# Shaping a minibinder against RNA 2',3'-cyclic phosphodiesterase

The target is the RNA 2',3'-cyclic phosphodiesterase of Methanothermobacter thermautotrophicus.

Target sequence: MKVRAFLAVDLDEGLRDHVSRIQDTLKSADAQVKFVEPENLHFTLKFFGDVGEGKLRRIENVVRDTLRGYEPFEISIRGAGVFPNPRYIRVVWLGVENPETFSDLQRSLDMEFVKMGFRPERDYVPHLTVGRVKGPRNRDKLAELIGELQNVEVGSMRVSEVSLKRSELTPAGPIYTDMEVFRL

Starting binder: QRSRSDRELVRQFRRFFEKFQRAFDGGGQFDENAVFREFAEIEREFGGSELFERLMRAFAADDEALRRLLRELE

Predicted starting complex, target first:
Amino acid sequence: MKVRAFLAVDLDEGLRDHVSRIQDTLKSADAQVKFVEPENLHFTLKFFGDVGEGKLRRIENVVRDTLRGYEPFEISIRGAGVFPNPRYIRVVWLGVENPETFSDLQRSLDMEFVKMGFRPERDYVPHLTVGRVKGPRNRDKLAELIGELQNVEVGSMRVSEVSLKRSELTPAGPIYTDMEVFRL
Amino acid sequence: QRSRSDRELVRQFRRFFEKFQRAFDGGGQFDENAVFREFAEIEREFGGSELFERLMRAFAADDEALRRLLRELE
Repeated sequence: MKVRAFLAVDLDEGLRDHVSRIQDTLKSADAQVKFVEPENLHFTLKFFGDVGEGKLRRIENVVRDTLRGYEPFEISIRGAGVFPNPRYIRVVWLGVENPETFSDLQRSLDMEFVKMGFRPERDYVPHLTVGRVKGPRNRDKLAELIGELQNVEVGSMRVSEVSLKRSELTPAGPIYTDMEVFRL
Repeated sequence: QRSRSDRELVRQFRRFFEKFQRAFDGGGQFDENAVFREFAEIEREFGGSELFERLMRAFAADDEALRRLLRELE
């Protein structure tokens, strides 16, 4: 049995309301955006795709072993951006101002995942996806609102846990389930 | 008749879009870093061309519009 798995750091619960208010501001554009539910907001460290139980167990061991080299650290979430660009928005995200330790952790993990046969992550930069654009309606208004948020200060959080998650699509939308939580 | 450069752009954009779609269709989580990196490479090499802009407009409109355009350019 294979599951669709990824490794992530969840957005701190103390920041959910602020990000939700930013999402509410963007909703006023009346654009075709599927916003990420506040409880699902996260920073992806690695996406594994569909993996079997044996490989999941090896992933868990890699995470556990790698995290022994790290202590909890702070990140500051600041600024809004888009992919691929403001004329053709498909993804809306919030950035990390001080990404260096987060990126170093990701690199350490990725080095071990590559030994297991996963593709390397080049030029990793952490980001928080808050919405995905599904169509063209009012895209210019959406871009304008995002531009007003390009320097928004969301807040700081402590990175103290990494979660191995499964993703399952249901009629009500995607459900993320923690398969294992690892502490720094 | 399409130039060698145009055929390469279409090939690269198709590969990028297939990755984007698998991620999007897979329950709302996808390998965003890989998708962002691949797009940056296409934009660096082909950005500013008329075909690139046409592909971008279709991509931004919806997935079916882009699928239709890619089939048309095959």

All structures and binding effects here are computed, and would need testing by experiment.

## The helical face

The first design is F36L+F59Q. In the starting binder, F36 rests on target F83, V91 and H127, while F59 lies against target P84 and R90. The pair is predicted to be strongly deleterious and is dropped. No reliable bound pose emerges, suggesting that at least one of these aromatic rings anchors the interface.

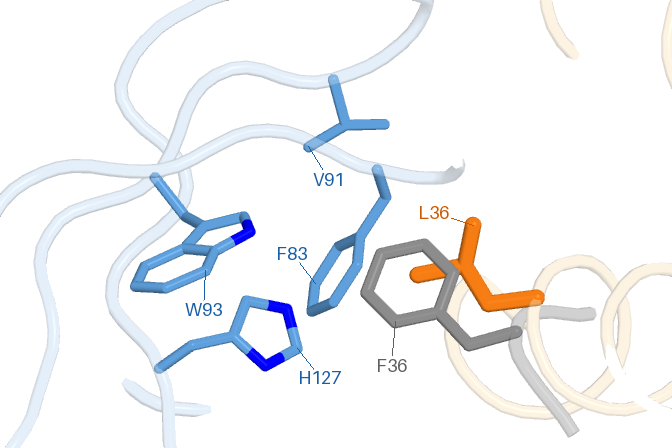
F36L, with the old side chain in gray, the new one in orange, and target F83, V91, W93 and H127 in blue. Dashes in these pictures mark polar contacts in a single prediction; the text counts only contacts that most of the models share.

F24Q replaces a helix 1 ring that leans on target R132 and K134. Predicted binding is essentially unchanged, and the starting binder remains the current lead. Glutamine only grazes those residues and target R90, so the ring's packing probably contributes little.

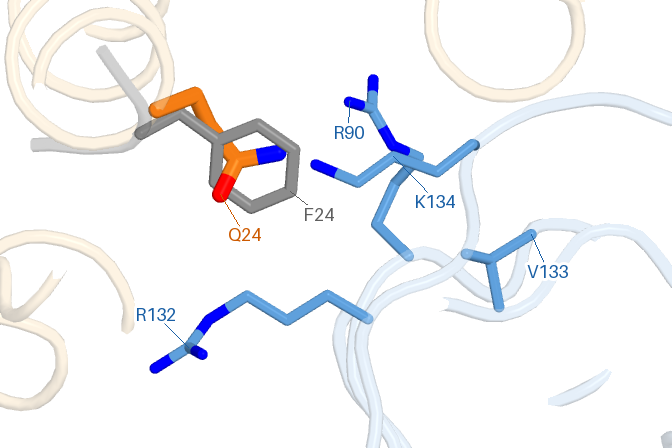
F24Q beside target R90, R132, V133 and K134.

In helix 3, M56K puts a charge where methionine nestles against target P84 and Y88. This design is less likely to bind, by the model. Lysine finds no lasting contact, probably because proline and tyrosine rings offer little compensation for stripping water from its charge.

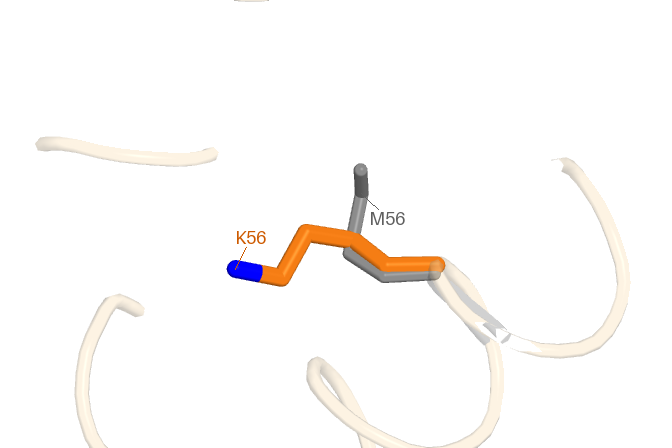
M56K, with the earlier binder superimposed on the new pose.

R37D reverses the charge of a helix 2 residue that touches target R122 and hydrogen-bonds to its backbone. The substitution is predicted to be neutral and is not kept. Aspartate adds salt bridges to target R119 and R122. These gains may be offset by its nearness to the acidic target E121 and by binder E32 losing its bridge to target R132.

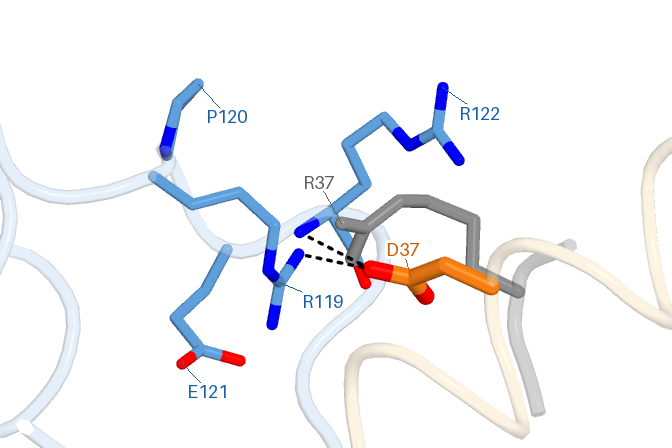
R37D with target R119, P120, E121 and R122.

## The binder loop and the surrounding helices

Next is Q29V+R37E+A61E. Binder Q29, in the loop after helix 1, touches target F6, F47 and Y176 and hydrogen-bonds to target H42 and T44. Binder R37 meets target R122, and A61 skims target G135, P136 and R139. The combination is predicted to be beneficial and becomes the current lead.

Valine keeps the aromatic contacts, which suit its nonpolar side chain, and its backbone bonds to target R4 and Y176. Binder E37 and D31 both form salt bridges with target R119, while E61 stays peripheral. No single substitution can be given the credit.

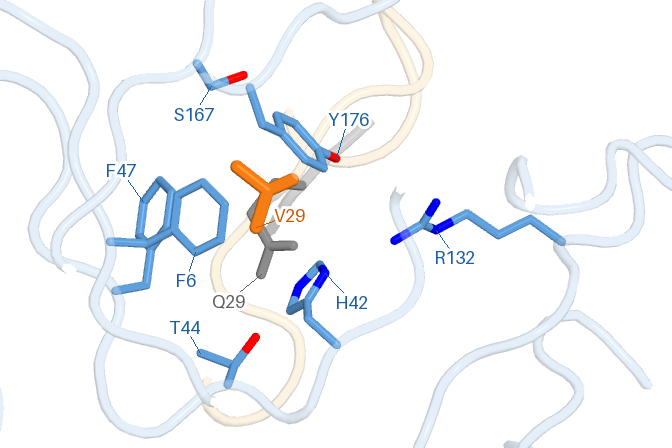
Q29V among target F6, H42, T44, F47 and Y176.

F20K exchanges a helix 1 ring resting on target R90 for lysine. Predicted binding is reduced. Lysine holds no steady contact, and binder F16 and F24 lose packing too. A ring can lie flat against arginine, whereas another positive charge is probably repelled.

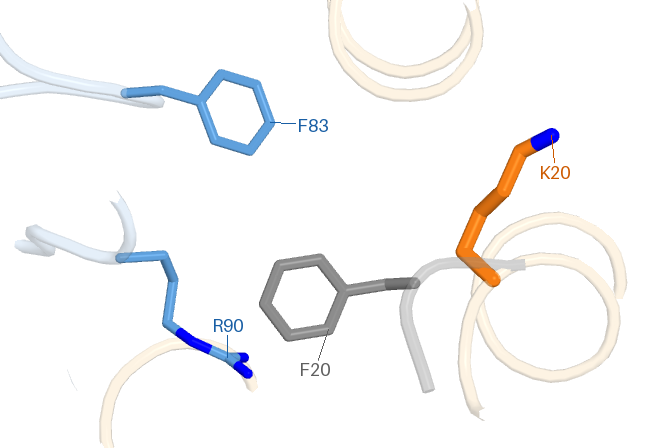
F20K near target F83 and R90.

In G26D+V29D+M56L, binder G26 starts out brushing target L169, V29 sits on target F6, F47 and Y176, and M56 covers target P84 and Y88. The set is predicted to be tolerated, without displacing the current lead. Both aspartates pair with target R4, and leucine preserves methionine's contacts. The new salt bridges may balance the lost packing on target F6 and F47.

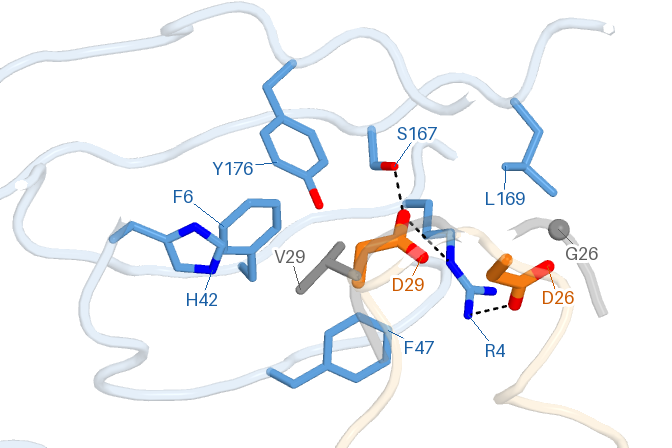
V29D and G26D with target R4, F6, F47, S167, L169 and Y176.

F39Y+E61A adds a hydroxyl to a helix 2 ring lying on target F83 and P84, and trims a glutamate that hardly reaches the target. With predicted binding about the same, neither is kept. Tyrosine packs as phenylalanine does and alanine remains marginal, so the hydroxyl and the charge both appear unimportant.

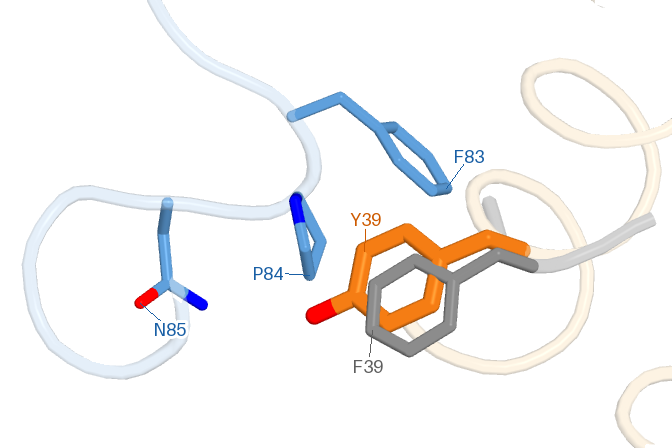
F39Y against target F83, P84 and N85.

A60L enlarges a helix 3 residue that touches target Y88 and bonds through its backbone to target R139. The substitution is predicted to be damaging. Leucine keeps those contacts and adds packing on R139, while binder V29 loses its backbone bond to target R4. The local contacts do not explain the result, though extra bulk may shift the binder.

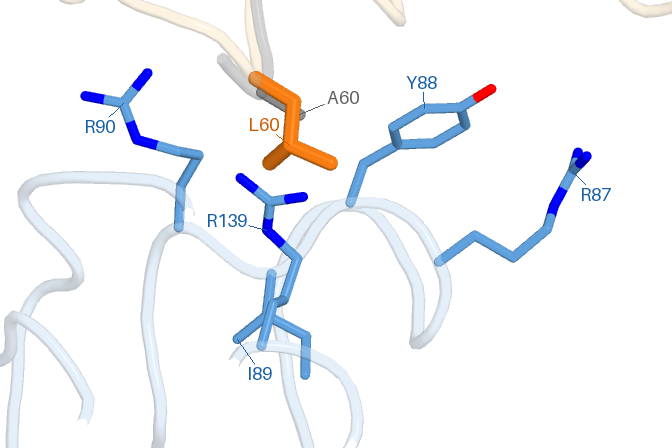
A60L beside target Y88, I89, R90 and R139.

## The polar patch around target T129 and R132, and its neighbors

F24M+E32M+R57E spans three helices. Binder F24 leans on target R132 and K134, E32 hydrogen-bonds to target H127 and T129 and pairs with R132, and R57 rests on target Y88. By the model, binding becomes less likely.

Binder M24 and E57 stay in contact, but M32 trades its polar network for packing on target V91, and binder V29 leaves target F6 and F47. Losing the carboxylate at position 32 is a plausible cause, although it is not tested alone.

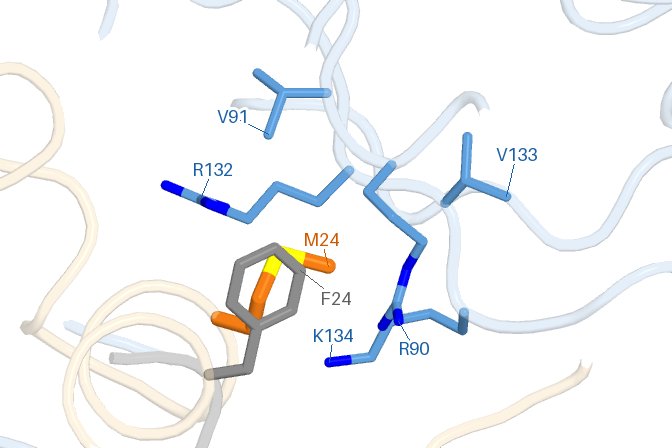
F24M with target R90, V91, R132 and K134.

F20W+F36E enlarges the binder ring on target R90 and replaces the one on target F83 and H127 with an acid. Together they are predicted to be deleterious. Tryptophan spreads over target F83, R90 and V91, whereas glutamate keeps only F83. A charge on this largely nonpolar surface is the likelier problem, but the pair leaves that open.

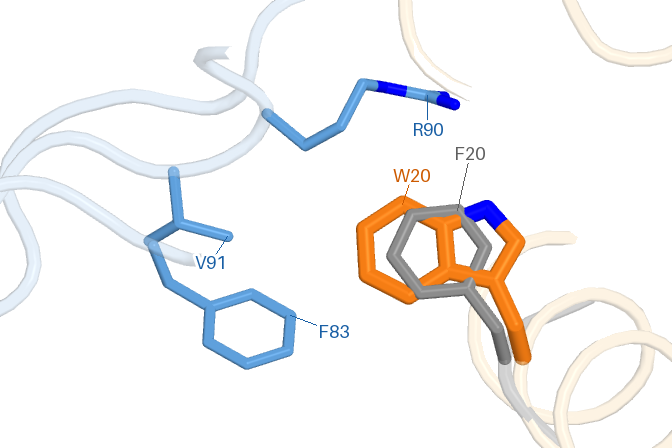
F20W beside target F83, R90 and V91.

E61W places a large ring where glutamate skims target G135, P136 and R139. The predicted effect is neutral, so binder E61 stays. Tryptophan does settle on target P136, but this edge seems indifferent to alanine, glutamate or tryptophan.

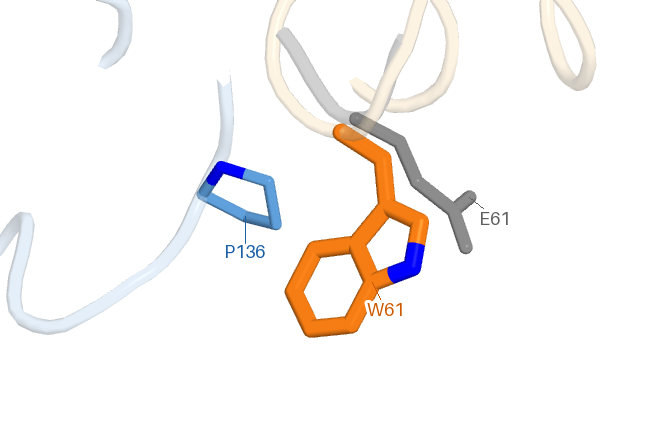
E61W next to target P136.

V29L lengthens the loop side chain seated on target F6, F47 and Y176. Predicted binding is slightly reduced. Leucine touches the same rings but loses the backbone bond to target Y176, perhaps because the more compact valine lets the loop sit closer.

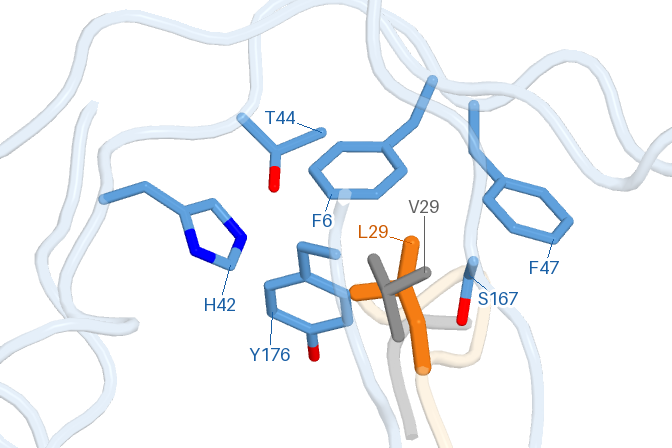
V29L among target F6, H42, T44, F47 and Y176.

F30V+E32H+M56L alters binder F30, which lies on target R132, along with E32 at target H127, T129 and R132, and M56 at target P84 and Y88. This design is predicted to be damaging. Valine moves onto target F6, H42 and T44 as binder V29 loses F6. Histidine keeps only target T129, and leucine only target Y88. Suspicion again falls on losing binder E32, though the rearranged loop could also matter.

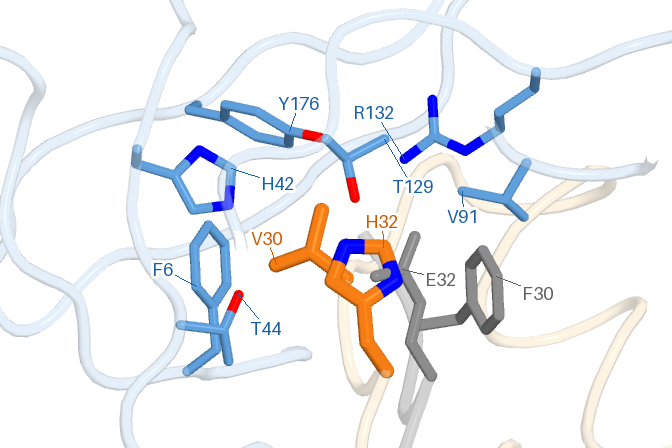
F30V and E32H with target F6, H42, T44, T129 and R132.

F30G removes the loop side chain on target R132 altogether. Predicted binding is improved, making this design the current lead. Glycine merely brushes target R4 and F47, so new contacts do not explain the gain. Its backbone freedom, or relief from crowding, may let the loop settle more comfortably.

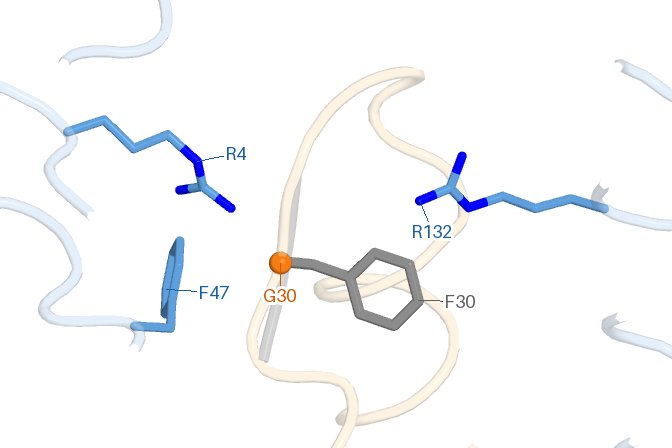
F30G near target R4, F47 and R132.

## The flanks of the interface

In F20W+N33Q, binder F20 now lies on target F83 and R90, and N33 in helix 2 hydrogen-bonds to target E121. The pair is predicted to be slightly advantageous and joins the current lead. Tryptophan adds target V91, while glutamine packs against target E121 and Y124 and bonds to the backbone of target R122. Either could help through its longer reach, and the result suggests that F36E was the liability in F20W+F36E.

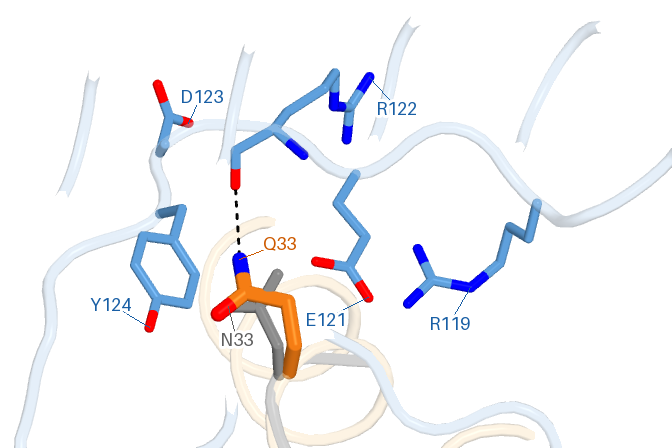
N33Q with target E121, R122, D123 and Y124.

F24Q+G30L+E61I changes binder F24 on target R132, G30 near target R4 and F47, and E61 on target P136. The result is less likely to bind, by the model. None of the new side chains makes firm contact, and binder D31 and E37 lose their bridges to target R119. Since F24Q and other changes at position 61 were predicted to be neutral earlier, renewed bulk at position 30 is the main suspect.

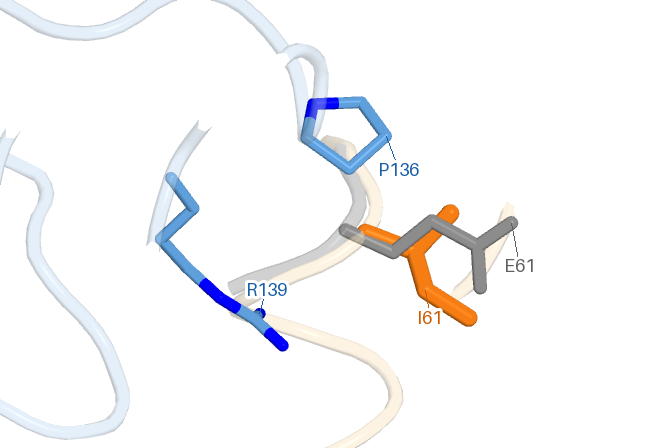
E61I near target P136 and R139.

In G26V+E41N+A60Y, binder G26 initially grazes target L169, E41 in helix 2 pairs with target R122, and A60 touches target Y88. The combination is predicted to be deleterious. Valine reaches target K34, asparagine replaces the salt bridge with a hydrogen bond, and tyrosine covers target Y88, I89 and R139. The lost charge pair, a stiffer loop or, as with A60L, bulk at position 60 could be responsible.

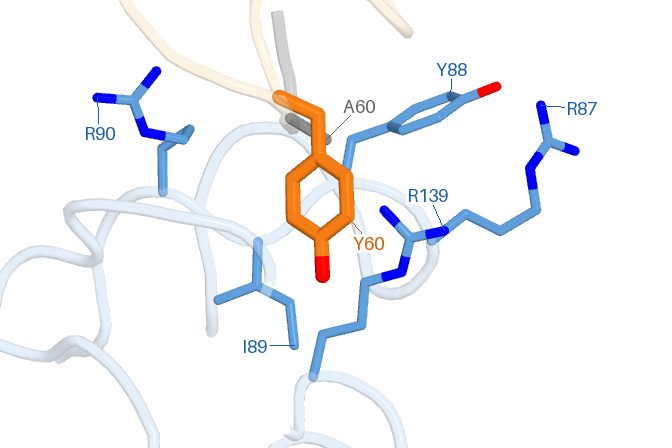
A60Y beside target Y88, I89, R90 and R139.

G26D, now on its own, replaces the loop glycine that brushes target L169. Predicted binding is about unchanged, and the current lead stands. Aspartate only skirts target K34, L169 and P174 and forms no bridge to target R4 here, which probably explains its lack of effect.

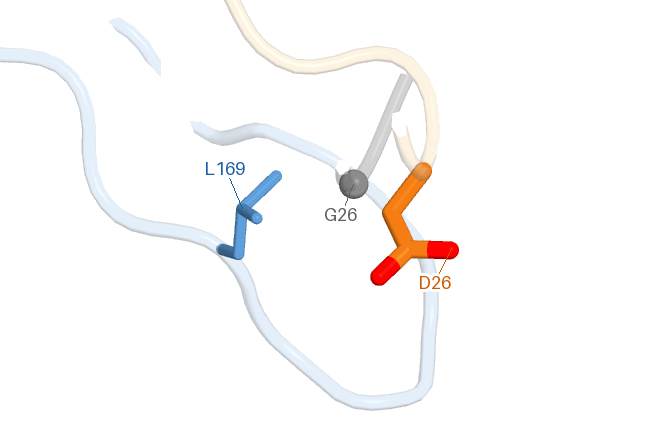
G26D near target L169.

## The whole interface

The best design carries F20W+Q29V+F30G+N33Q+R37E+A61E. Its predicted binding is greatly improved over the start, and its interface is modelled with confidence.

Final binder: QRSRSDRELVRQFRRFFEKWQRAFDGGGVGDEQAVFEEFAEIEREFGGSELFERLMRAFAEDDEALRRLLRELE

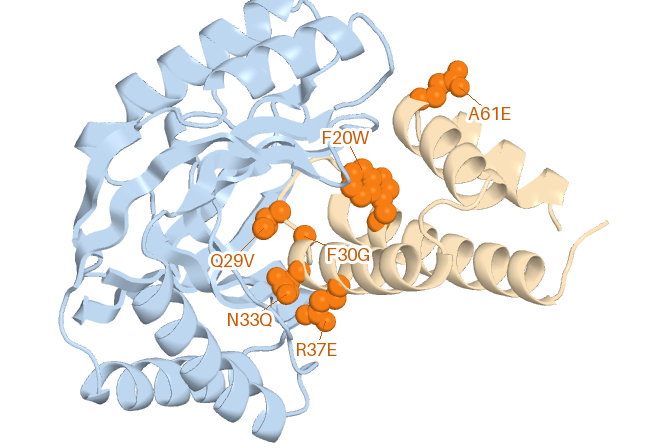
The final complex, with the target in pale blue, the binder in pale orange and the substituted side chains as orange spheres.

The predictions favor a nonpolar binder face over target F83, P84, Y88, R90 and V91, with aromatic rings at binder positions 20, 36, 39 and 59 and a hydrophobic side chain at 56. In the binder loop, they favor a compact valine at 29 against target F6, F47 and Y176, followed by glycine at 30. Acidic side chains complement the target's arginines: binder E32 meets target R132, H127 and T129, binder D31 and E37 meet target R119, and binder E41 meets target R122.

Binder positions 24, 26 and 61 appear more forgiving. The predictions argue against lysine at 20 or 56 and against enlarging A60. Less directly, they also disfavor replacing F36 or E32 and restoring bulk at 30. Added contacts alone are a poor guide, so each substitution is best judged by what it does to the whole modelled interface.